User: Which surface does this antibody Fv cover on its target, a quercetin dioxygenase-like cupin family protein from Mucilaginibacter?

Target: MDNKVFNQFADIETREMTPGYFSRIIHTPGNTINFLEVKAGAVSPMHQHINHQCAFVIEGQFELTVDGVSQILDTGTYAIIPPNVIHGGRAITDCKLVDIFDPVREDFKF

Starting Fv: VH: QVQLVQSGAEVKKPGASVKVSCKAFGYTFTSYLMHWVRQAPGQGLEWVGWIDPRNGDTNYAQKFQGRVTMTRDTSISTAYMELSRLRSDDTAVYYCARPSGPFSDALIWGQGTMVTVSS VL: DIQMTQSPSSVSASVGDRVTIACRASESISGALNWYQQRPGKAPQLLIYAADNLQSGVPSRFSGSGSGTDFTLTINSLQPEDFATYYCQQNFESSLTFGGGTKLEIK

Predicted starting complex, target first:
């Protein structure tokens, strides 16, 4: 970490993590934060990871499936996904999401 | 390169136990689940369970509950699967496998360990 | 547990043929379906994840489709290296299950 306190969002490299999912990723010593722009209809494959995850819908409608249970999340809602629980989803509209992971997602260090 | 290297073949008698090891290379061992899958000769693939190497939590297939124990040693990036009270139908190749990437639970496999259970 | 059924159990085909392999889940798994290739004496290799996403390095002659309970793997213009056994696998729930396999043999 370069110790820079004040940063520009535009300086963060955008990566397409899976088709239609565009991420800007920040790491702290304890967390990974993934700022997502997602195209309507784009699917996040079912997967699981060791990290606890908070998934926030900042803008749009996102259908989230956690352990086989699906719910449409609207702007201003969030889900808490425990470690090692299978989840995935589909954007119903264009979405802006924020995912917060504890601990750091080592597999997101590119 | 991600690589999973397993221990050598084992021959056991019915009623014994076997412990298979899987050493991980080329990635952060504690960042991915480790799965175990077996394949009897001429048969298909059967999931045994997974271990979370960060904290030791496990999830076993119902068929193996009470007979399988999965452990790990993070200091040497190694996962273990022990199967007890062996029967002849436990004869199989046992694979360790990890998820292939951040959005994929599809597996990358070790080379396999043949366990033969015979009188 | 979600049961996975593959058909056919074996298929004979020639180099250059198009082959389709089916996989059916006992209940909806949405798109949580992976396909593996296993050559004799080797560990399985990932071909397709999440029903229709081609793994990096896999030739474009492989494709997957389906959602819900019914899935297919298609191999266009078979090559000699494609003669192997193919497995589907669901990861919709924590207990993973595999199909029984489809052996693809040279005619």
């Amino acid at each position: 970490m370069d110790n820079k306190v004040f940063n520009q969002f535009a300086d963060i490299e955008t990566r397409e993590m899976t088709p239609g999912y565009f991420s800007r990723i920040i790491h702290t010593p304890g967390n990974t934060i993934n700022f997502l722009e997602v195209k309507a209809g784009a699917v996040s494959p079912m997967h699981q990871h060791i990290n606890h995850q908070c998934a926030f819908v900042i803008e749009g409608q996102f259908e989230l499936t956690v352990d086989g249970v699906s719910q449409i999340l609207d702007t201003g809602t969030y889900a808490i996904i425990p470690p090692n629980v299978i989840h995935g989803g589909r954007a119903i509209t264009d979405c802006k999401l924020v995912d917060i992971f504890d601990p750091v997602r080592e597999d997101f260090k590119f | 390169q991600v690589q999973l290297v397993q221990s050598g073949a084992e021959v056991k008698k019915p009623g014994a136990s076997v412990k298979v090891s899987c050493k991980a290379f080329g990635y952060t061992f504690t960042s991915y689940l480790m799965h175990w899958v077996r394949q009897a000769p001429g048969q298909g693939l059967e999931w045994v369970g997974w271990i979370d190497p960060r904290n030791g939590d496990t999830n076993y297939a119902q068929k193996f509950q009470g007979r399988v124990t999965m452990t790990r040693d993070t200091s040497i990036s190694t996962a273990y699967m022990e199967l007890s009270r062996l029967r002849s139908d436990d004869t199989a190749v046992y694979y360790c496998a990890r998820p292939s990437g951040p959005f994929s639970d599809a597996l990358i496999w070790g080379q396999g360990t043949m366990v033969t259970v015979s009188s | 547990d979600i049961q996975m059924t593959q058909s056919p159990s074996s298929v004979s085909a020639s180099v250059g043929d198009r082959v389709t392999i089916a996989c059916r889940a006992s209940e909806s798994i949405s798109g949580a379906l992976n396909w593996y290739q296993q050559r004799p004496g080797k560990a399985p290799q990932l071909l397709i994840y999440a029903a229709d996403n081609l793994q990096s390095g896999v030739p474009s002659r492989f494709s997957g489709s389906g959602s819900g309970t019914d899935f297919t793997l298609t191999i266009n213009s078979l090559q000699p290296e494609d003669f192997a056994t193919y497995y589907c696998q669901q990861n919709f729930e924590s207990s993973l299950t595999f199909g029984g396999g489809t052996k693809l043999e040279i005619k």

Reply: It covers the target loop from Pro45 to Ile50, nearby Met17 and Asn84, and the helical stretch from Glu106 to Phe108. Numbering is sequential along each chain, with no antibody scheme. All structures and outcomes here come from comparing computed models of the interface, not from measurement.

User: The first round is VH Asp52Ile, in CDR-H2. The aspartate rests against target Ile50 and hydrogen-bonds to Asn84. Does the variant gain or lose affinity?

Reply: It is predicted to lose affinity, so the starting design remains the current lead. The variant cannot be placed reliably on the target, which leaves its contacts uncertain. Isoleucine's side chain cannot supply that hydrogen bond, a plausible cause.

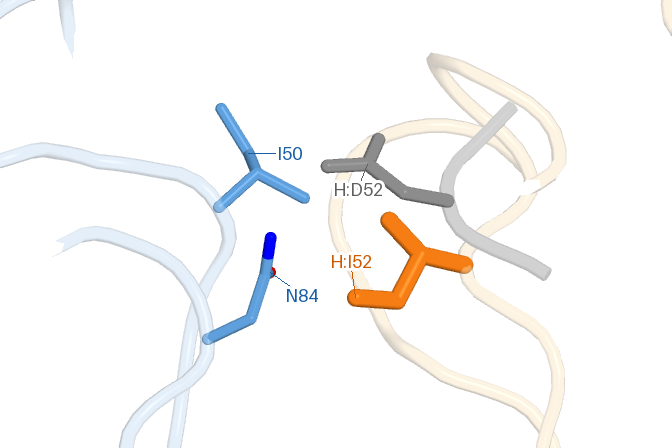
VH Asp52Ile, with the old side chain gray, the new one orange, and target Ile50 and Asn84 blue. In every panel, a dashed line is a polar contact in that particular model; the description keeps to bonds found in a majority of the models.

User: VL Asn53, in CDR-L2, only grazes target Pro19. Is Asn53Arg worse at binding than the current lead?

Reply: No, it is predicted to be better and becomes the current lead. Arginine hydrogen-bonds to target Thr18 and the Val43 backbone, and lies against Val43 and Pro45. Its length probably reaches polar partners that asparagine cannot. VH Phe103 also picks up target Pro45, and VL Phe92 meets target Thr65.

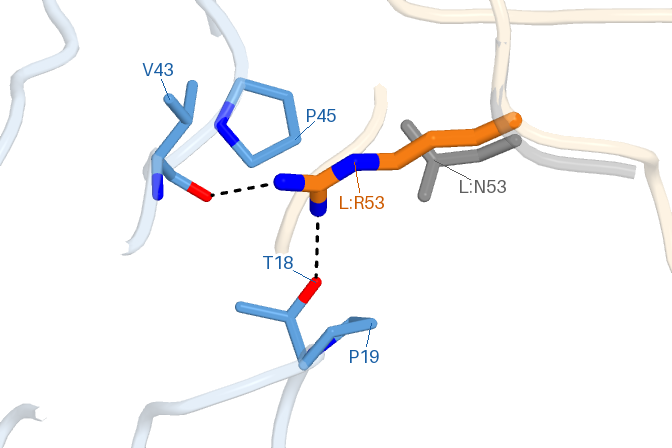
VL Asn53Arg beside target Thr18, Pro19, Val43 and Pro45.

User: Would you expect VL Arg53Leu, replacing the arginine bonded to target Thr18 and Val43, to destabilise the complex?

Reply: Yes, the modelled complex is destabilised, so arginine stays. Leucine sits against target Pro19 without either hydrogen bond, and VH Phe103 leaves target Pro45. Hydrophobic contact seems a poor substitute for those bonds.

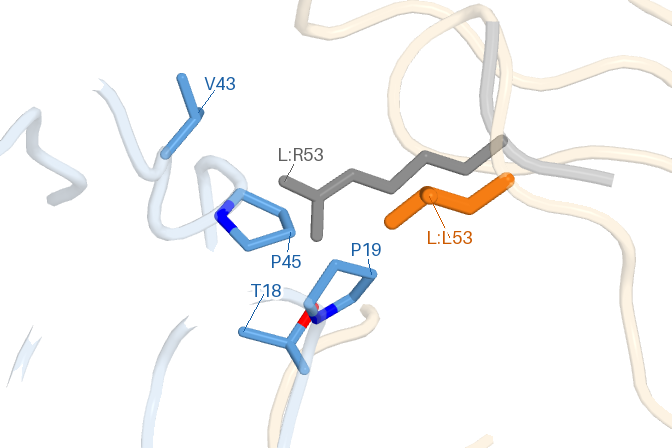
VL Arg53Leu beside target Thr18, Pro19, Val43 and Pro45.

User: VH Tyr32, in CDR-H1, leans on target Asp107. Tell me whether Tyr32Val gains or loses affinity.

Reply: Neither; predicted affinity is about the same, and tyrosine is kept. Valine just brushes target Ile50. Neighbours shift: VH Arg54 replaces VH Leu33 against that isoleucine, VL Asn91 and Phe92 gain contacts with target Ile86 and Gly68, and VH Phe103 loses target Pro45. These changes may cancel out.

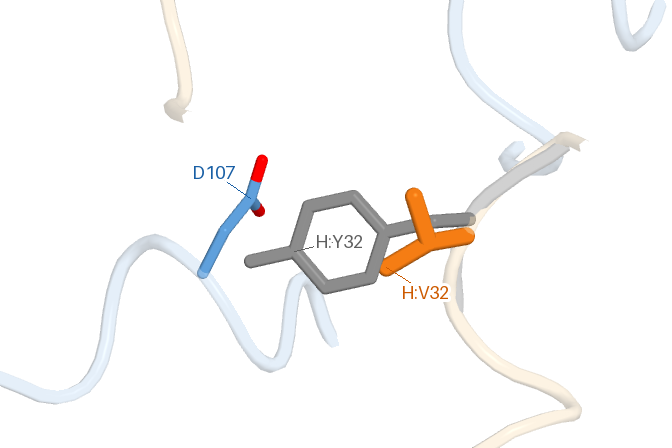
VH Tyr32Val near target Asp107.

User: Next door, VH Ser31 touches target Glu106. Is Ser31Asn worse than the current lead?

Reply: No, it is predicted to be roughly equivalent, and serine stays. Asparagine finds no lasting partner, and VH Tyr32, Leu33 and Asp52 each lose some packing. Possibly in compensation, VH Arg54 settles against target Ile50, while VH Asp105 engages target Met46 and Ile86.

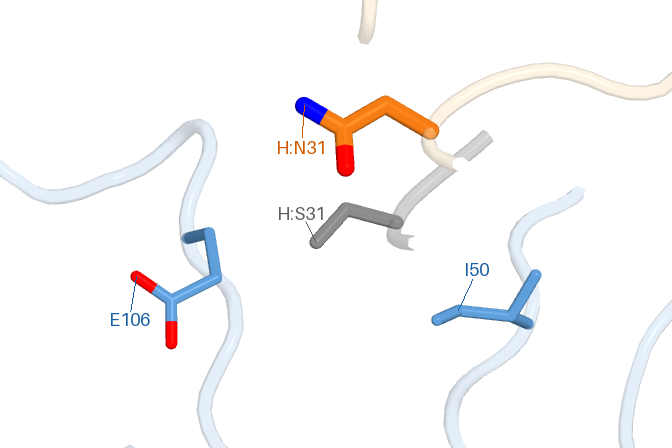
VH Ser31Asn with target Ile50 and Glu106.

User: VL Phe92, in CDR-L3, now lies against target Thr65 and Gly68. Would you expect Phe92Tyr to destabilise the complex?

Reply: No, computed stability stays about the same, and the edit is not carried forward. Tyrosine rests on target Met46 instead, suggesting that either aromatic ring can find a seat here.

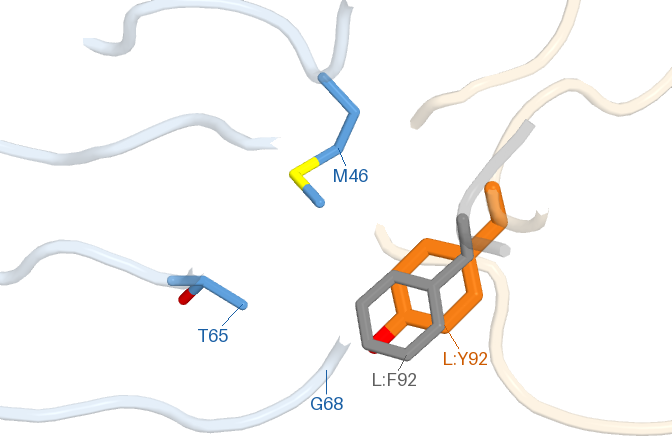
VL Phe92Tyr with target Met46, Thr65 and Gly68.

User: This round combines VH Arg54Tyr/VL Glu93Ala. The CDR-H2 arginine hydrogen-bonds to the backbone of target Ile50, and the CDR-L3 glutamate skims target Ile86. Does affinity rise or fall?

Reply: It is predicted to rise, and both edits enter the current lead. Tyrosine packs against target Ile50 and Pro103, while alanine still only skims Ile86. A ring plausibly suits that nonpolar patch, but the edits come together, so neither can take sole credit.

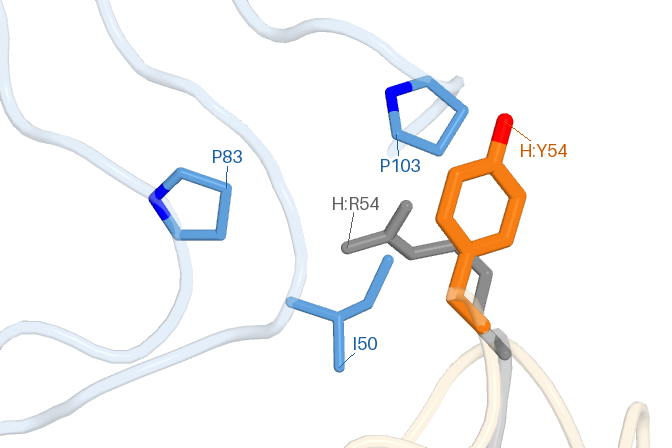
VH Arg54Tyr with target Ile50, Pro83 and Pro103.

User: VH Phe103, in CDR-H3, nestles among target Met17, Thr18 and His47. Is Phe103Ser worse at binding?

Reply: Yes, it is predicted to be worse, so phenylalanine stays. Serine makes no consistent contact, probably being too small and polar to fill the space the ring occupies.

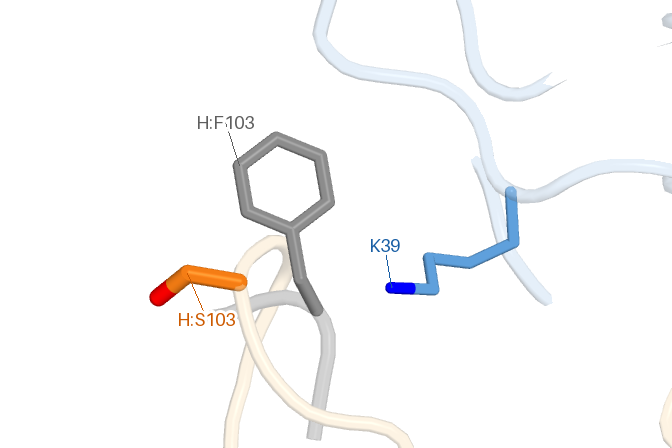
VH Phe103Ser with target Lys39, the old binder overlaid on the new pose.

User: VL Ala50, in CDR-L2, sits against target Pro45. Would you expect Ala50Tyr to destabilise the complex?

Reply: Yes, destabilisation is predicted, and alanine stays. Tyrosine reaches target Val43 and Met46, and VL Asn91 gains packing. However, VL Arg53 trades its bonds to target Thr18 and Val43 for the Gly41 backbone, and VH Leu33 leaves target Ile50. The bulky ring seems to displace a well-placed neighbour.

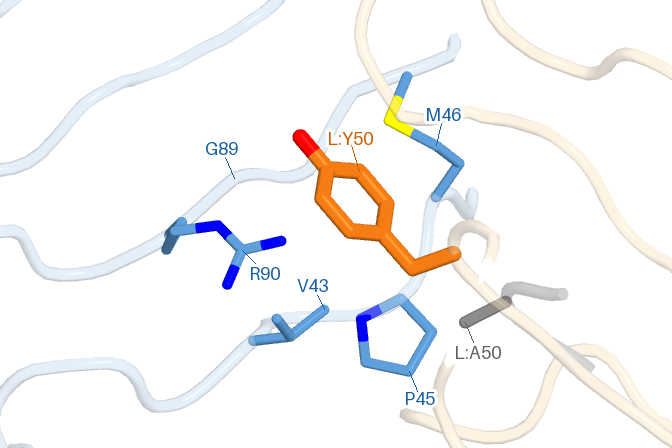
VL Ala50Tyr with target Val43, Pro45, Met46, Gly89 and Arg90.

User: VH Tyr54 covers target Ile50 and Pro103. Tell me whether Tyr54Asp gains or loses affinity.

Reply: It loses predicted affinity, so tyrosine remains. Aspartate holds no steady contact, and a short, charged side chain is probably a poor match for this nonpolar patch.

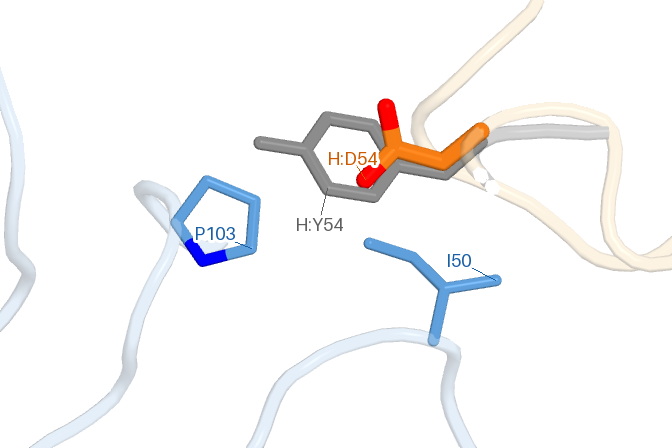
VH Tyr54Asp with target Ile50 and Pro103.

User: VH Ser31Asn comes up again, with serine still touching target Glu106. Is it worse than the current lead?

Reply: Yes, this time it is predicted to be worse, and serine is retained. Asparagine also touches target Glu106, so the contacts don't explain the drop. An edit that is neutral in one design need not be neutral in another.

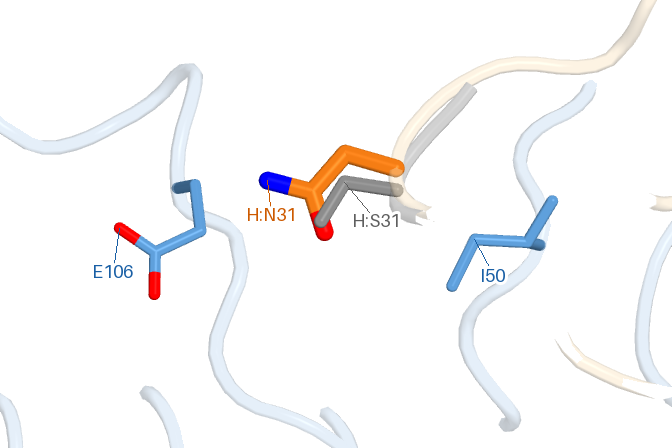
VH Ser31Asn beside target Ile50 and Glu106.

User: VH Asp105, in CDR-H3, now makes only glancing contact with target Met46. Would you expect Asp105Ser to destabilise the complex?

Reply: No, the modelled complex is stabilised, and serine joins the current lead. It has no persistent target contact, so the reason is unclear. Shedding a charge that lacks a good partner is one possibility.

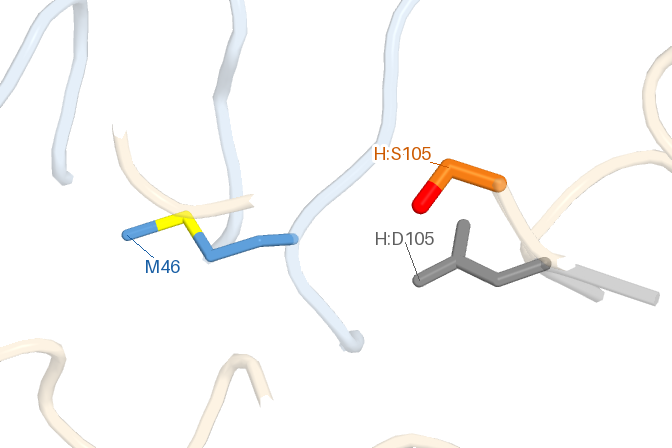
VH Asp105Ser near target Met46.

User: VL Gly31, in CDR-L1, has no regular partner on the target. Does Gly31Asp gain or lose affinity?

Reply: It gains predicted affinity and is carried forward. Aspartate hydrogen-bonds to the backbone of target Met46, which may anchor that loop. VH Ser105 now bonds to the target Gln48 backbone, VH Phe103 exchanges target His47 for Phe108, and VH Asp52 loses its packing against target Asn84.

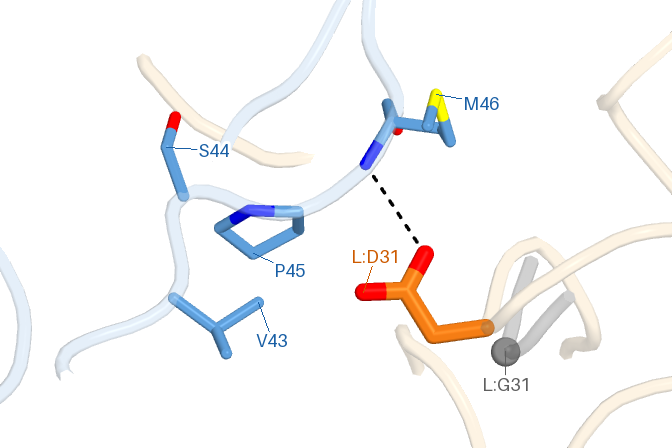
VL Gly31Asp with target Val43, Ser44, Pro45 and Met46.

User: VL Asp31Met replaces that partner of the target Met46 backbone. Is the variant worse at binding?

Reply: Yes, it is predicted to be far worse, so aspartate stays. Methionine finds no stable contact, although VH Asp52 and Phe103 regain packing against target Asn84 and His47. Losing the hydrogen bond while adding unused bulk may explain the large drop.

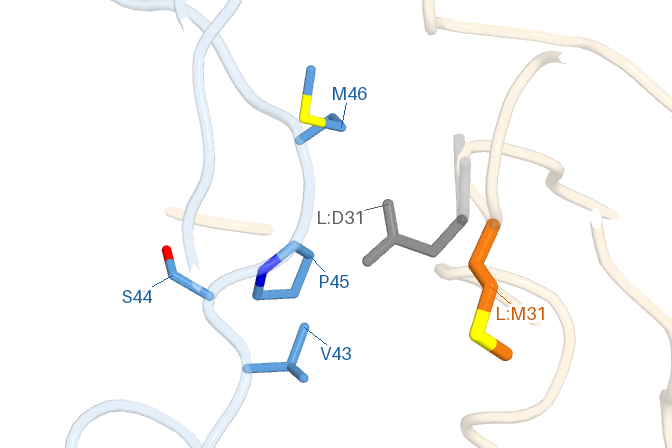
VL Asp31Met with target Val43, Ser44, Pro45 and Met46.

User: VL Arg53 still bonds to target Thr18 and Val43 and rests on Pro45. Would you expect the reversion Arg53Asn to destabilise the complex?

Reply: Yes, the computed complex is less stable, and arginine is kept. Asparagine fails to hold on to the target. Together with the leucine result, this suggests the position needs both reach and hydrogen-bond donors.

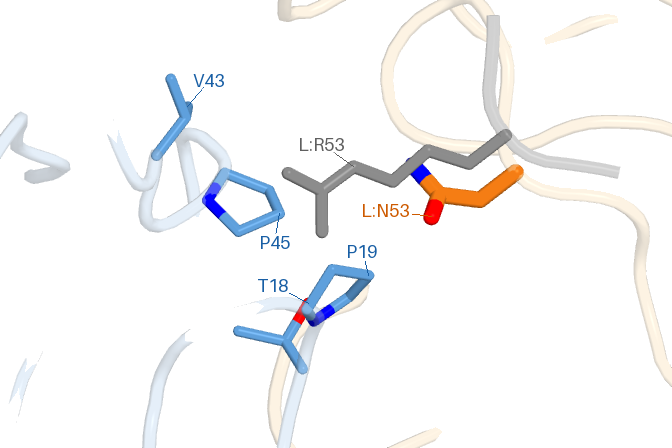
VL Arg53Asn beside target Thr18, Pro19, Val43 and Pro45.

User: VL Ala93 lightly brushes target Ile86. Tell me whether Ala93Val gains or loses affinity.

Reply: It is predicted to lose affinity, so alanine stays. Valine likewise only brushes target Ile86. VH Phe103 regains target His47, but VL Asp31 loses its bond to target Met46, so the branched side chain may act indirectly by shifting the fit.

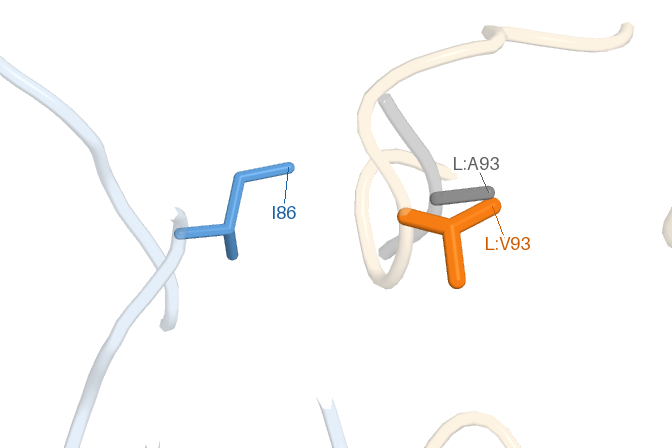
VL Ala93Val near target Ile86.

User: Which design ranks highest overall?

Reply: The one with VH Arg54Tyr/Asp105Ser and VL Gly31Asp/Asn53Arg/Glu93Ala. It is predicted to bind far better than the starting design, and its interface is modelled with confidence.

Its sequence: VH: QVQLVQSGAEVKKPGASVKVSCKAFGYTFTSYLMHWVRQAPGQGLEWVGWIDPYNGDTNYAQKFQGRVTMTRDTSISTAYMELSRLRSDDTAVYYCARPSGPFSSALIWGQGTMVTVSS VL: DIQMTQSPSSVSASVGDRVTIACRASESISDALNWYQQRPGKAPQLLIYAADRLQSGVPSRFSGSGSGTDFTLTINSLQPEDFATYYCQQNFASSLTFGGGTKLEIK

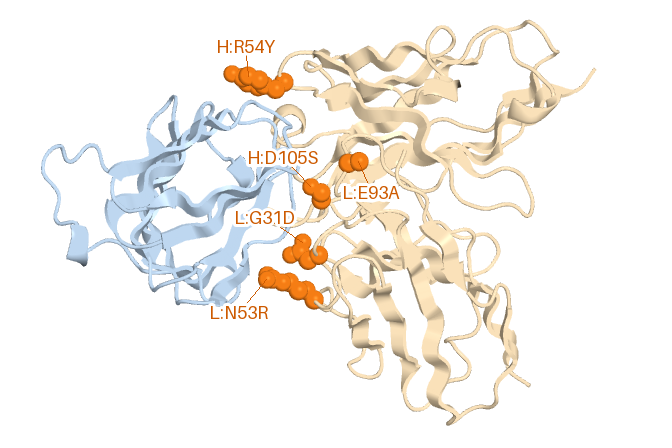
The whole complex, with the target pale blue, the binder pale orange, and side chains that differ from the start as orange spheres.

User: What does this target want from a binder?

Reply: The predictions favour polar side chains that reach the target's backbone: VL Asp31 for target Met46, and the long VL Arg53 for target Val43, along with Thr18. Small, neutral VH Ser105 meets the target Gln48 backbone, and VH Asp52 supplies a hydrogen bond to target Asn84.

They also favour aromatic rings on the nonpolar patches, with VH Tyr54 on target Ile50 and Pro103, and VH Phe103 on target Met17 and Phe108. VL 92 accepts either phenylalanine or tyrosine, and VH 32 tolerates valine.

They argue against replacing the hydrogen-bonding side chains with hydrophobic ones, swapping the rings at VH 54 and 103 for small polar residues, or enlarging VL Ala50 and Ala93. At VH 31, serine is the safer choice over asparagine.